Antibody design against a Colletotrichum DUF6590 protein

The site on this target poses a problem of charge and shape. It is made mostly of loops, where arginines and lysines lie among acidic residues, small polar side chains and a few hydrophobic ones. A binder has to make up for the water it strips from these groups while fitting an uneven surface.

The target is a DUF6590 domain-containing protein, or possibly one domain of it, from the Colletotrichum orchidearum species complex: MRGPYGEEFYVGIRRFVVVANDEGHSNCVPILTYGGKGCRKNGVKARTHGIIYTSRKPHMVPGEPSLGFKEVKARLIDGETLSRESRINYAKICTVEHNVKVLLIGNVVKDDVRVISNAVDDCWQQKKQLQYQYGY

The starting binder is an antibody Fv: VH: EVQLVESGGGLVQPGGSLRLSCAASGYTFRDNDMNWVRQAPGKGLEWVGWISPLSGSTTYAADFKRRFTFSLDTSKSTAYLQMNSLRAEDTAVYYCAKEQLTDDDLGDALDVWGQGTLVTVSS VL: DIQMTQSPSSLSASVGDRVTITCSASQDIEKYFNWYQQKPGKAPKVLIYFGSKLESGVPSRFSGSGSGTDFTLTISSLQPEDFATYYCQQAFRDPLTFGQGTKVEIK

Here is the predicted structure of the unmutated complex.
Amino acid sequence: MRGPYGEEFYVGIRRFVVVANDEGHSNCVPILTYGGKGCRKNGVKARTHGIIYTSRKPHMVPGEPSLGFKEVKARLIDGETLSRESRINYAKICTVEHNVKVLLIGNVVKDDVRVISNAVDDCWQQKKQLQYQYGY
Amino acid sequence: EVQLVESGGGLVQPGGSLRLSCAASGYTFRDNDMNWVRQAPGKGLEWVGWISPLSGSTTYAADFKRRFTFSLDTSKSTAYLQMNSLRAEDTAVYYCAKEQLTDDDLGDALDVWGQGTLVTVSS
Amino acid sequence: DIQMTQSPSSLSASVGDRVTITCSASQDIEKYFNWYQQKPGKAPKVLIYFGSKLESGVPSRFSGSGSGTDFTLTISSLQPEDFATYYCQQAFRDPLTFGQGTKVEIK
């Protein structure tokens, strides 16, 4: 896609896990591969991440540090895939407005939904404790 | 050119022990989980378990969990199956098989097999 | 454990025939399902993975279909080298389990 001055734009798809729905928006956490490196990529805090996978077992990336949260399994609709390097960043809560067009590509399996909510809560509580330690 | 070669099979008495080897070549050994599958004479395929060269994690089918142990020598690109307390029903051809790895997380078939090594447990 | 029930146990066919083998899982396994071919005295060889994806080097006369609990392997025009035993296998969860096999014989 080209802009009005000849520059090129890259149009991509972001994948999210819905954590909570509210009126007018959803709170989500992103699914990222970090360029296929997973949490081995420099600057990525593995302790705030967990694996999301679609096969029968999670797959680590060679050289990746231990992740902070238990893996979760997703069941996707036909034709949709996640790479083996897919990770959820539970510390990066994003708001997605309900007027934005989205495609539902699958669900986290029922038994793993609590892992997601607990991981988001843990990351939020760690932020609050650091705030309290350093003041207002 | 991916090859798996099993060795170490042979005749053993009930209650005995045997260690099988699976020498791998033609791929990066740490990248793919290694499975063991056996086949009794004239019978179907029975999964024994897998070991991850990357993490060291193992999973065993319930019937083998107490008697069989997987291990690795990554410097030799070799997987091992230690079998203890062998019984007549353990008589089978034992295969090692490489698990496929696909970018889309859809493939986990056993895509390369060795030719197998025969274990016979008989008095 | 997920049980895989394969049908038929054996069949006889001629070169050029269309052959269909079915496999049923005891629970929903999505498409995490594979087909293998085994010739006498040889190790199994994967034909189809993820229900319908053809393994590299496998002839296009082989095809797989199905999702959920019911899966089918089809050989569109049987060749002399296709007389073998075929196994289905679920890969949805450990322990990995195989069907009992289908022997395809010369009529």

Nothing here has been tested at the bench; structures and binding effects all come from computation. Numbering runs sequentially along each chain. Binder residues are marked heavy or light, and unmarked residues belong to the target. Each variant is built on and compared with the baseline, the best design up to that point.

The first variant is light Y32R/D94P. Light Y32 rests against T54 and S55 and hydrogen bonds to the T54 backbone, while light D94 forms a salt bridge with R56. Predicted binding is much weaker, and no reliable bound structure emerges. Removing an acid from R56 and adding a positive charge nearby is probably unfavorable, and proline may also distort CDR-L3.

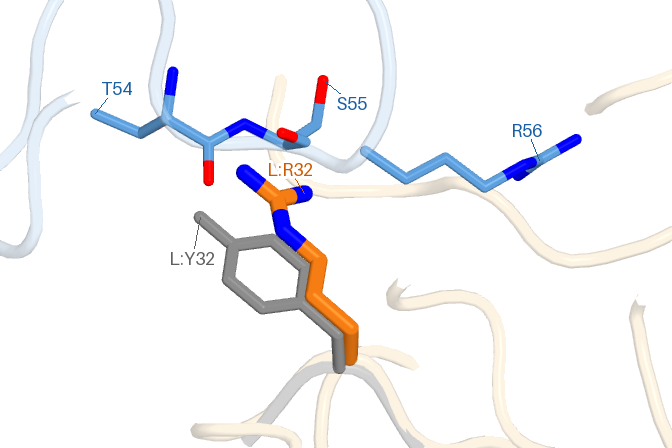
Light Y32R overlaid on the earlier design's pose near T54, S55 and R56, with the old side chain gray, the new one orange and target residues blue. In every panel, a dashed line is a polar contact in that particular model; the description keeps to bonds found in a majority of the models.

In heavy E99R with light E30G, two glutamates change. Heavy E99 pairs with R56 and K57, and light E30 lies along R75 and pairs with it. By the model, this variant is far less likely to bind. Its position on the target is unresolved, plausibly because both mutations remove salt bridges and the new arginine would face like charges.

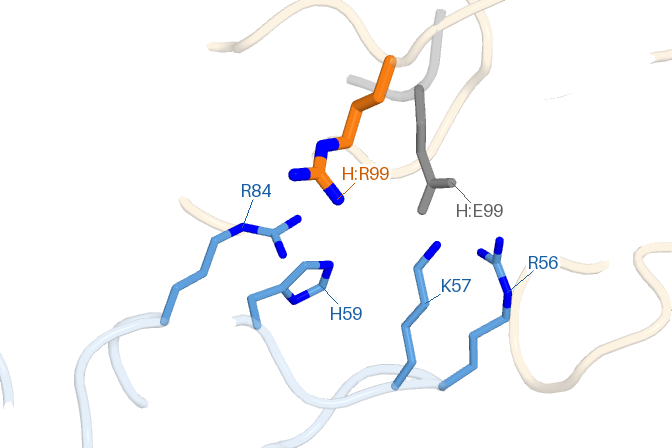
Heavy E99R overlaid on the earlier design's pose, with R56, K57, H59 and R84.

Light D28N/Y32F alters CDR-L1, where light D28 has a salt bridge to R75 and light Y32 has its packing and hydrogen bond at T54 and S55. The pair is expected to help, and it becomes the baseline. Light N28 has no lasting contact, while light F32 keeps the packing without the hydrogen bond. These losses do not explain the gain, though they suggest that the ring matters more than its hydroxyl.

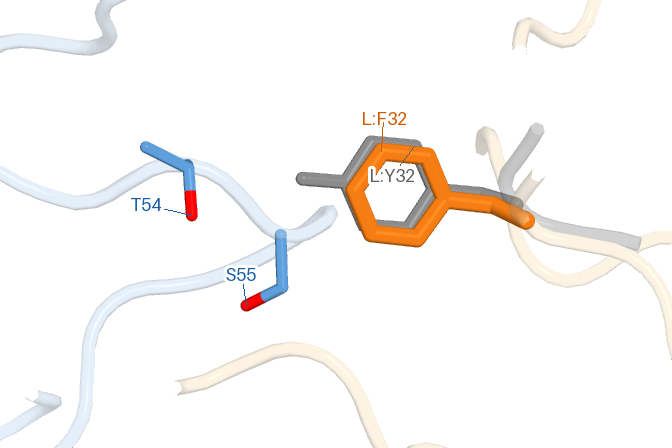
Light Y32F beside T54 and S55.

Next comes heavy S55E/L106H. Heavy S55 only grazes M60, and heavy L106 lies against T81. This is expected to be a weaker binder. The glutamate still just brushes M60, and the histidine hardly reaches T81. Elsewhere in CDR-H3, heavy Q100 and heavy D105 gain backbone hydrogen bonds, but heavy D103 loses a salt bridge to R84 and packing against H59 and R84 is reduced. That rearrangement may cost more than it returns.

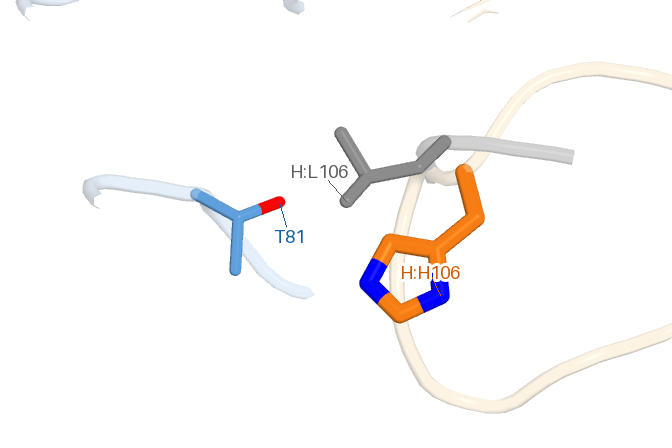
Heavy L106H next to T81.

Light K31R/L96A changes a lysine with no persistent target contact and a leucine that sits against R56. The mutations are expected to hurt badly, and the model finds no dependable complex. Alanine may be too small to support the R56 side chain, although the arginine at light 31 could share the blame.

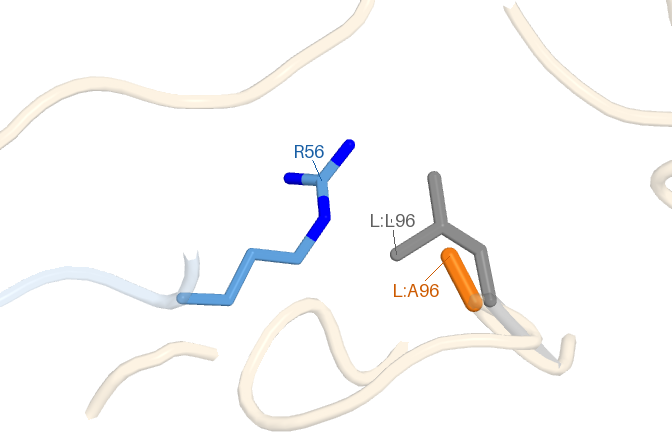
Light L96A overlaid on the earlier design's pose beside R56.

Heavy D105T is paired with light E30R. Heavy D105 hydrogen bonds to T54 and S55, backbones included, and to H59, and it also lies against R84. Light E30 is a partner of R75. Predicted binding is far weaker, with no trustworthy placement of the antibody. Threonine probably cannot reproduce the carboxylate's hydrogen bonds, and an arginine facing R75 would turn attraction into repulsion.

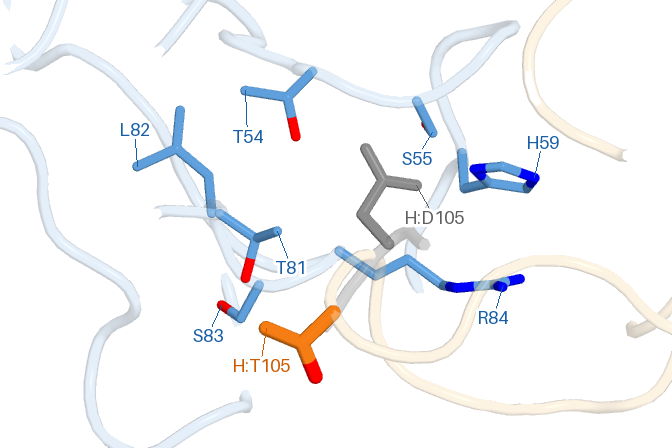
Heavy D105T among T54, S55, H59, T81, L82, S83 and R84.

Heavy L106Q with light R93S replaces the leucine on T81 and an arginine that just brushes R56. The result is more likely to bind, by the model, and both mutations are carried forward. Heavy Q106 lightly touches E80 and T81, light S93 remains at the fringe of R56, and light K31 gains a salt bridge to D78. That bridge and the removal of a positive charge near R56 may both contribute, but neither mutation is tested alone.

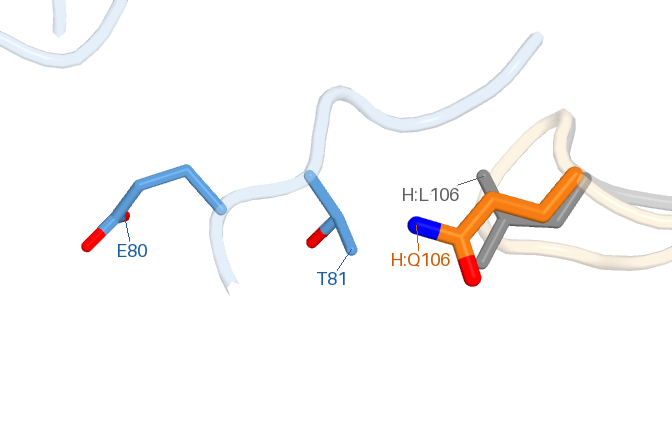
Heavy L106Q near E80 and T81.

The following variant combines heavy D103M and light E30D. Heavy D103 has a backbone hydrogen bond and a salt bridge to R84 but sits near the like charge of E85; light E30 packs and pairs with R75. Predicted binding is essentially unchanged, so the baseline stays. Methionine keeps the backbone bond and leans on E85, and light D30 keeps the salt bridge without the packing. Relief from repulsion may offset the lost interactions.

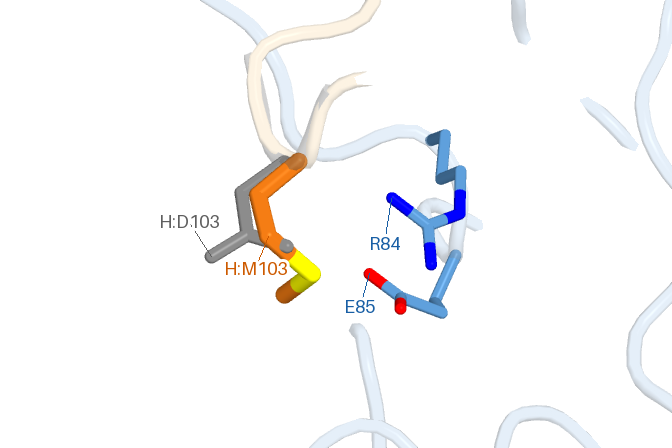
Heavy D103M with R84 and E85.

Heavy D31I/L54F involves the hydrophobic part of the site, where heavy D31 skims P62 and heavy L54 covers both M60 and P62. The variant is expected to be a much weaker binder. Isoleucine now rests on P62, while phenylalanine contacts only M60. The ring may fit less well than leucine, but these contacts hardly account for so large a drop.

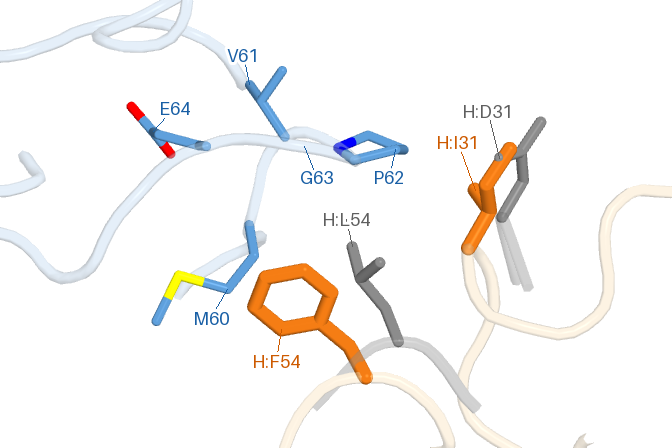
Heavy L54F and heavy D31I by the target stretch from M60 to E64.

Light S93T/D94E adds one carbon each to the serine at the edge of R56 and the aspartate paired with it. These mutations are expected to hurt. Threonine still makes only slight contact, and glutamate keeps the salt bridge and adds packing against R56. The contacts offer no clear cause; the larger side chains may strain CDR-L3.

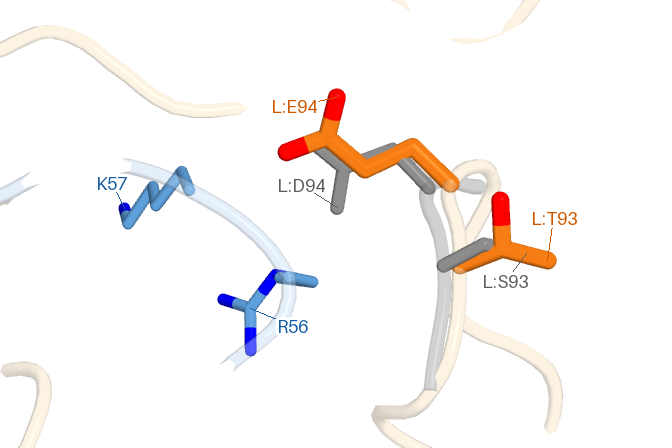
Light D94E and light S93T near R56 and K57.

With heavy D33L/D105H, the residues replaced are an aspartate paired with K57 and the one bonded to T54, S55 and H59. The model rates this variant far less likely to bind and cannot place it with any certainty. Leucine offers K57 no countercharge, and histidine is probably a poor substitute for a compact, charged hydrogen bond acceptor.

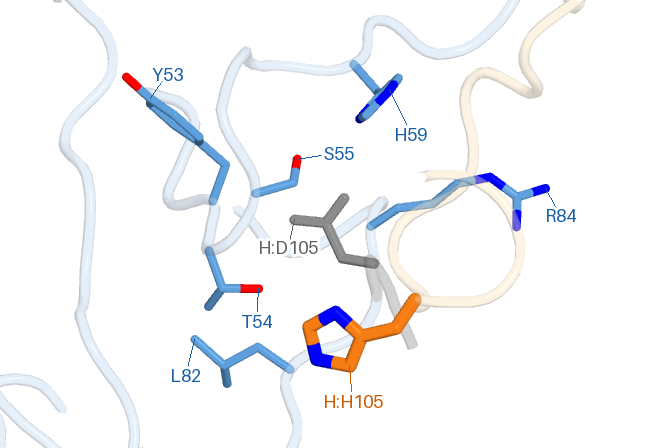
Heavy D105H overlaid on the earlier design's pose, with Y53, T54, S55, H59, L82 and R84.

Heavy D104Y/D105Y puts rings in place of heavy D104, which rests on T81, and heavy D105, with its hydrogen bond network. Predicted binding is weaker. Heavy Y104 spreads over T81, L82 and S83, and heavy Y105 contacts Y53, S55, H59 and L82 through R84; both make new hydrogen bonds involving backbone atoms. However, the bonds to T54 and S55 disappear, as do the heavy D103 salt bridge and the light E30 packing. Broader contact apparently does not repay the lost polar interactions and negative charge.

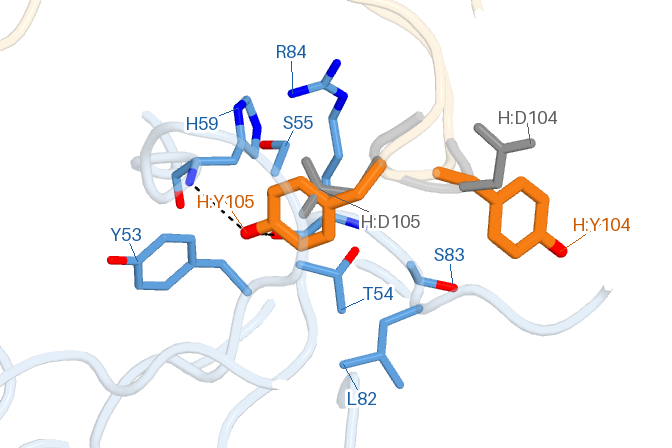
Heavy D105Y and heavy D104Y with Y53, T54, S55, H59, L82, S83 and R84.

Heavy D33G/T102G removes the side chains of the K57 partner and of a threonine with a backbone hydrogen bond to R84. A much weaker binder is expected, and no convincing bound arrangement is found. As with leucine at heavy 33, the missing acid is a likely cause. Glycine could still make a backbone bond, but may leave CDR-H3 too flexible.

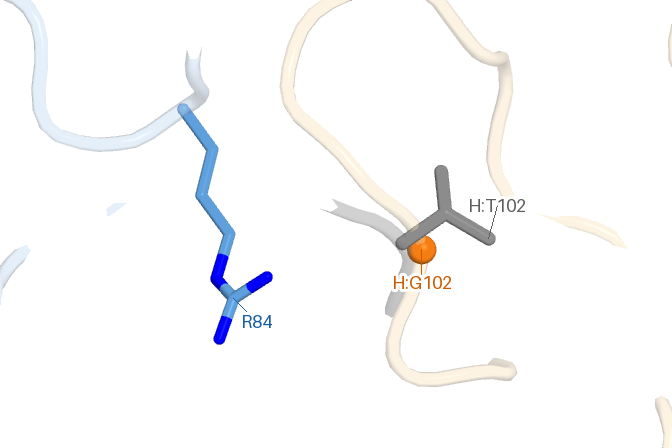
Heavy T102G overlaid on the earlier design's pose beside R84.

Heavy N35D with light N28D turns two amides into acids. Heavy N35 is only just in touch with R56, and light N28 has no stable target contact. Predicted binding is stronger, and this variant becomes the baseline. Heavy D35 forms a salt bridge with R56, and light D28 restores the original one with R75. Better charge pairing is the likely reason, though the share of each mutation is unknown.

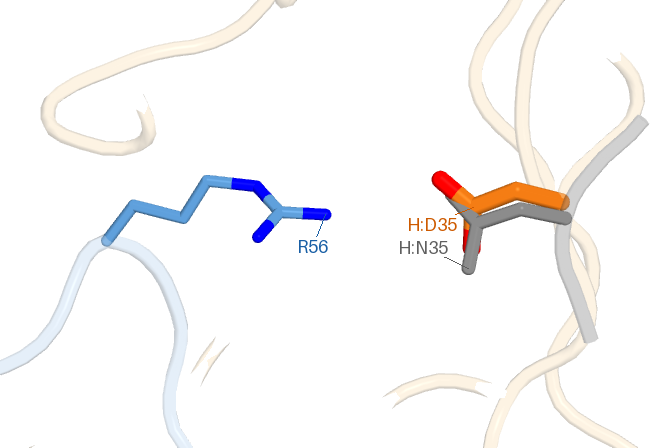
Heavy N35D next to R56.

That variant is the best overall. It differs from the start by heavy N35D/L106Q and light Y32F/R93S, its interface is modelled with confidence, and its predicted binding is much stronger.

Its sequence is: VH: EVQLVESGGGLVQPGGSLRLSCAASGYTFRDNDMDWVRQAPGKGLEWVGWISPLSGSTTYAADFKRRFTFSLDTSKSTAYLQMNSLRAEDTAVYYCAKEQLTDDDQGDALDVWGQGTLVTVSS VL: DIQMTQSPSSLSASVGDRVTITCSASQDIEKFFNWYQQKPGKAPKVLIYFGSKLESGVPSRFSGSGSGTDFTLTISSLQPEDFATYYCQQAFSDPLTFGQGTKVEIK

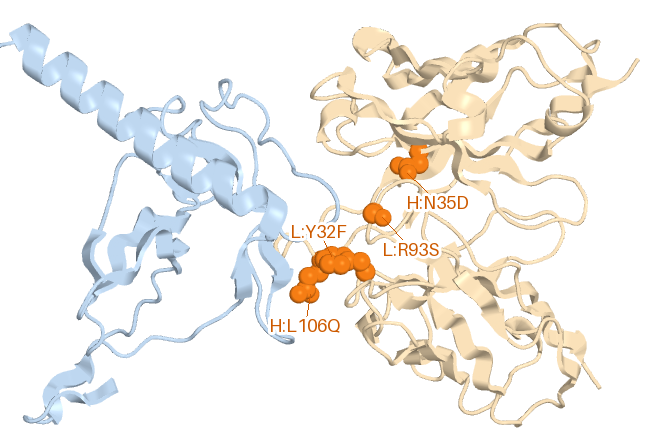
The whole final complex, with the target pale blue, the binder pale orange and side chains that differ from the start as orange spheres.

For this target, the predictions favor acids placed against the basic residues. Heavy D35, heavy E99, heavy D108 and light D94 surround R56, with light L96 packed alongside. Heavy D33 and heavy E99 pair with K57, which also lies against heavy W50. Light D28 and an acid at light 30 meet R75, while light K31 complements D78. CDR-H3 holds R84 through backbone hydrogen bonds, where heavy 103 appears to tolerate methionine, and the predictions prefer aspartate at heavy 105 for bonding to T54 and S55. They also favor an aromatic ring at light 32, leucine at heavy 54 over M60 and P62, and glutamine at heavy 106 together with serine at light 93.

The models argue against positive charges near R56, K57 or R75, losing the acid at heavy 33 or heavy 105, shrinking light L96, and adding bulk merely to enlarge the interface. Because every variant changes two residues, these preferences for single positions remain inferences.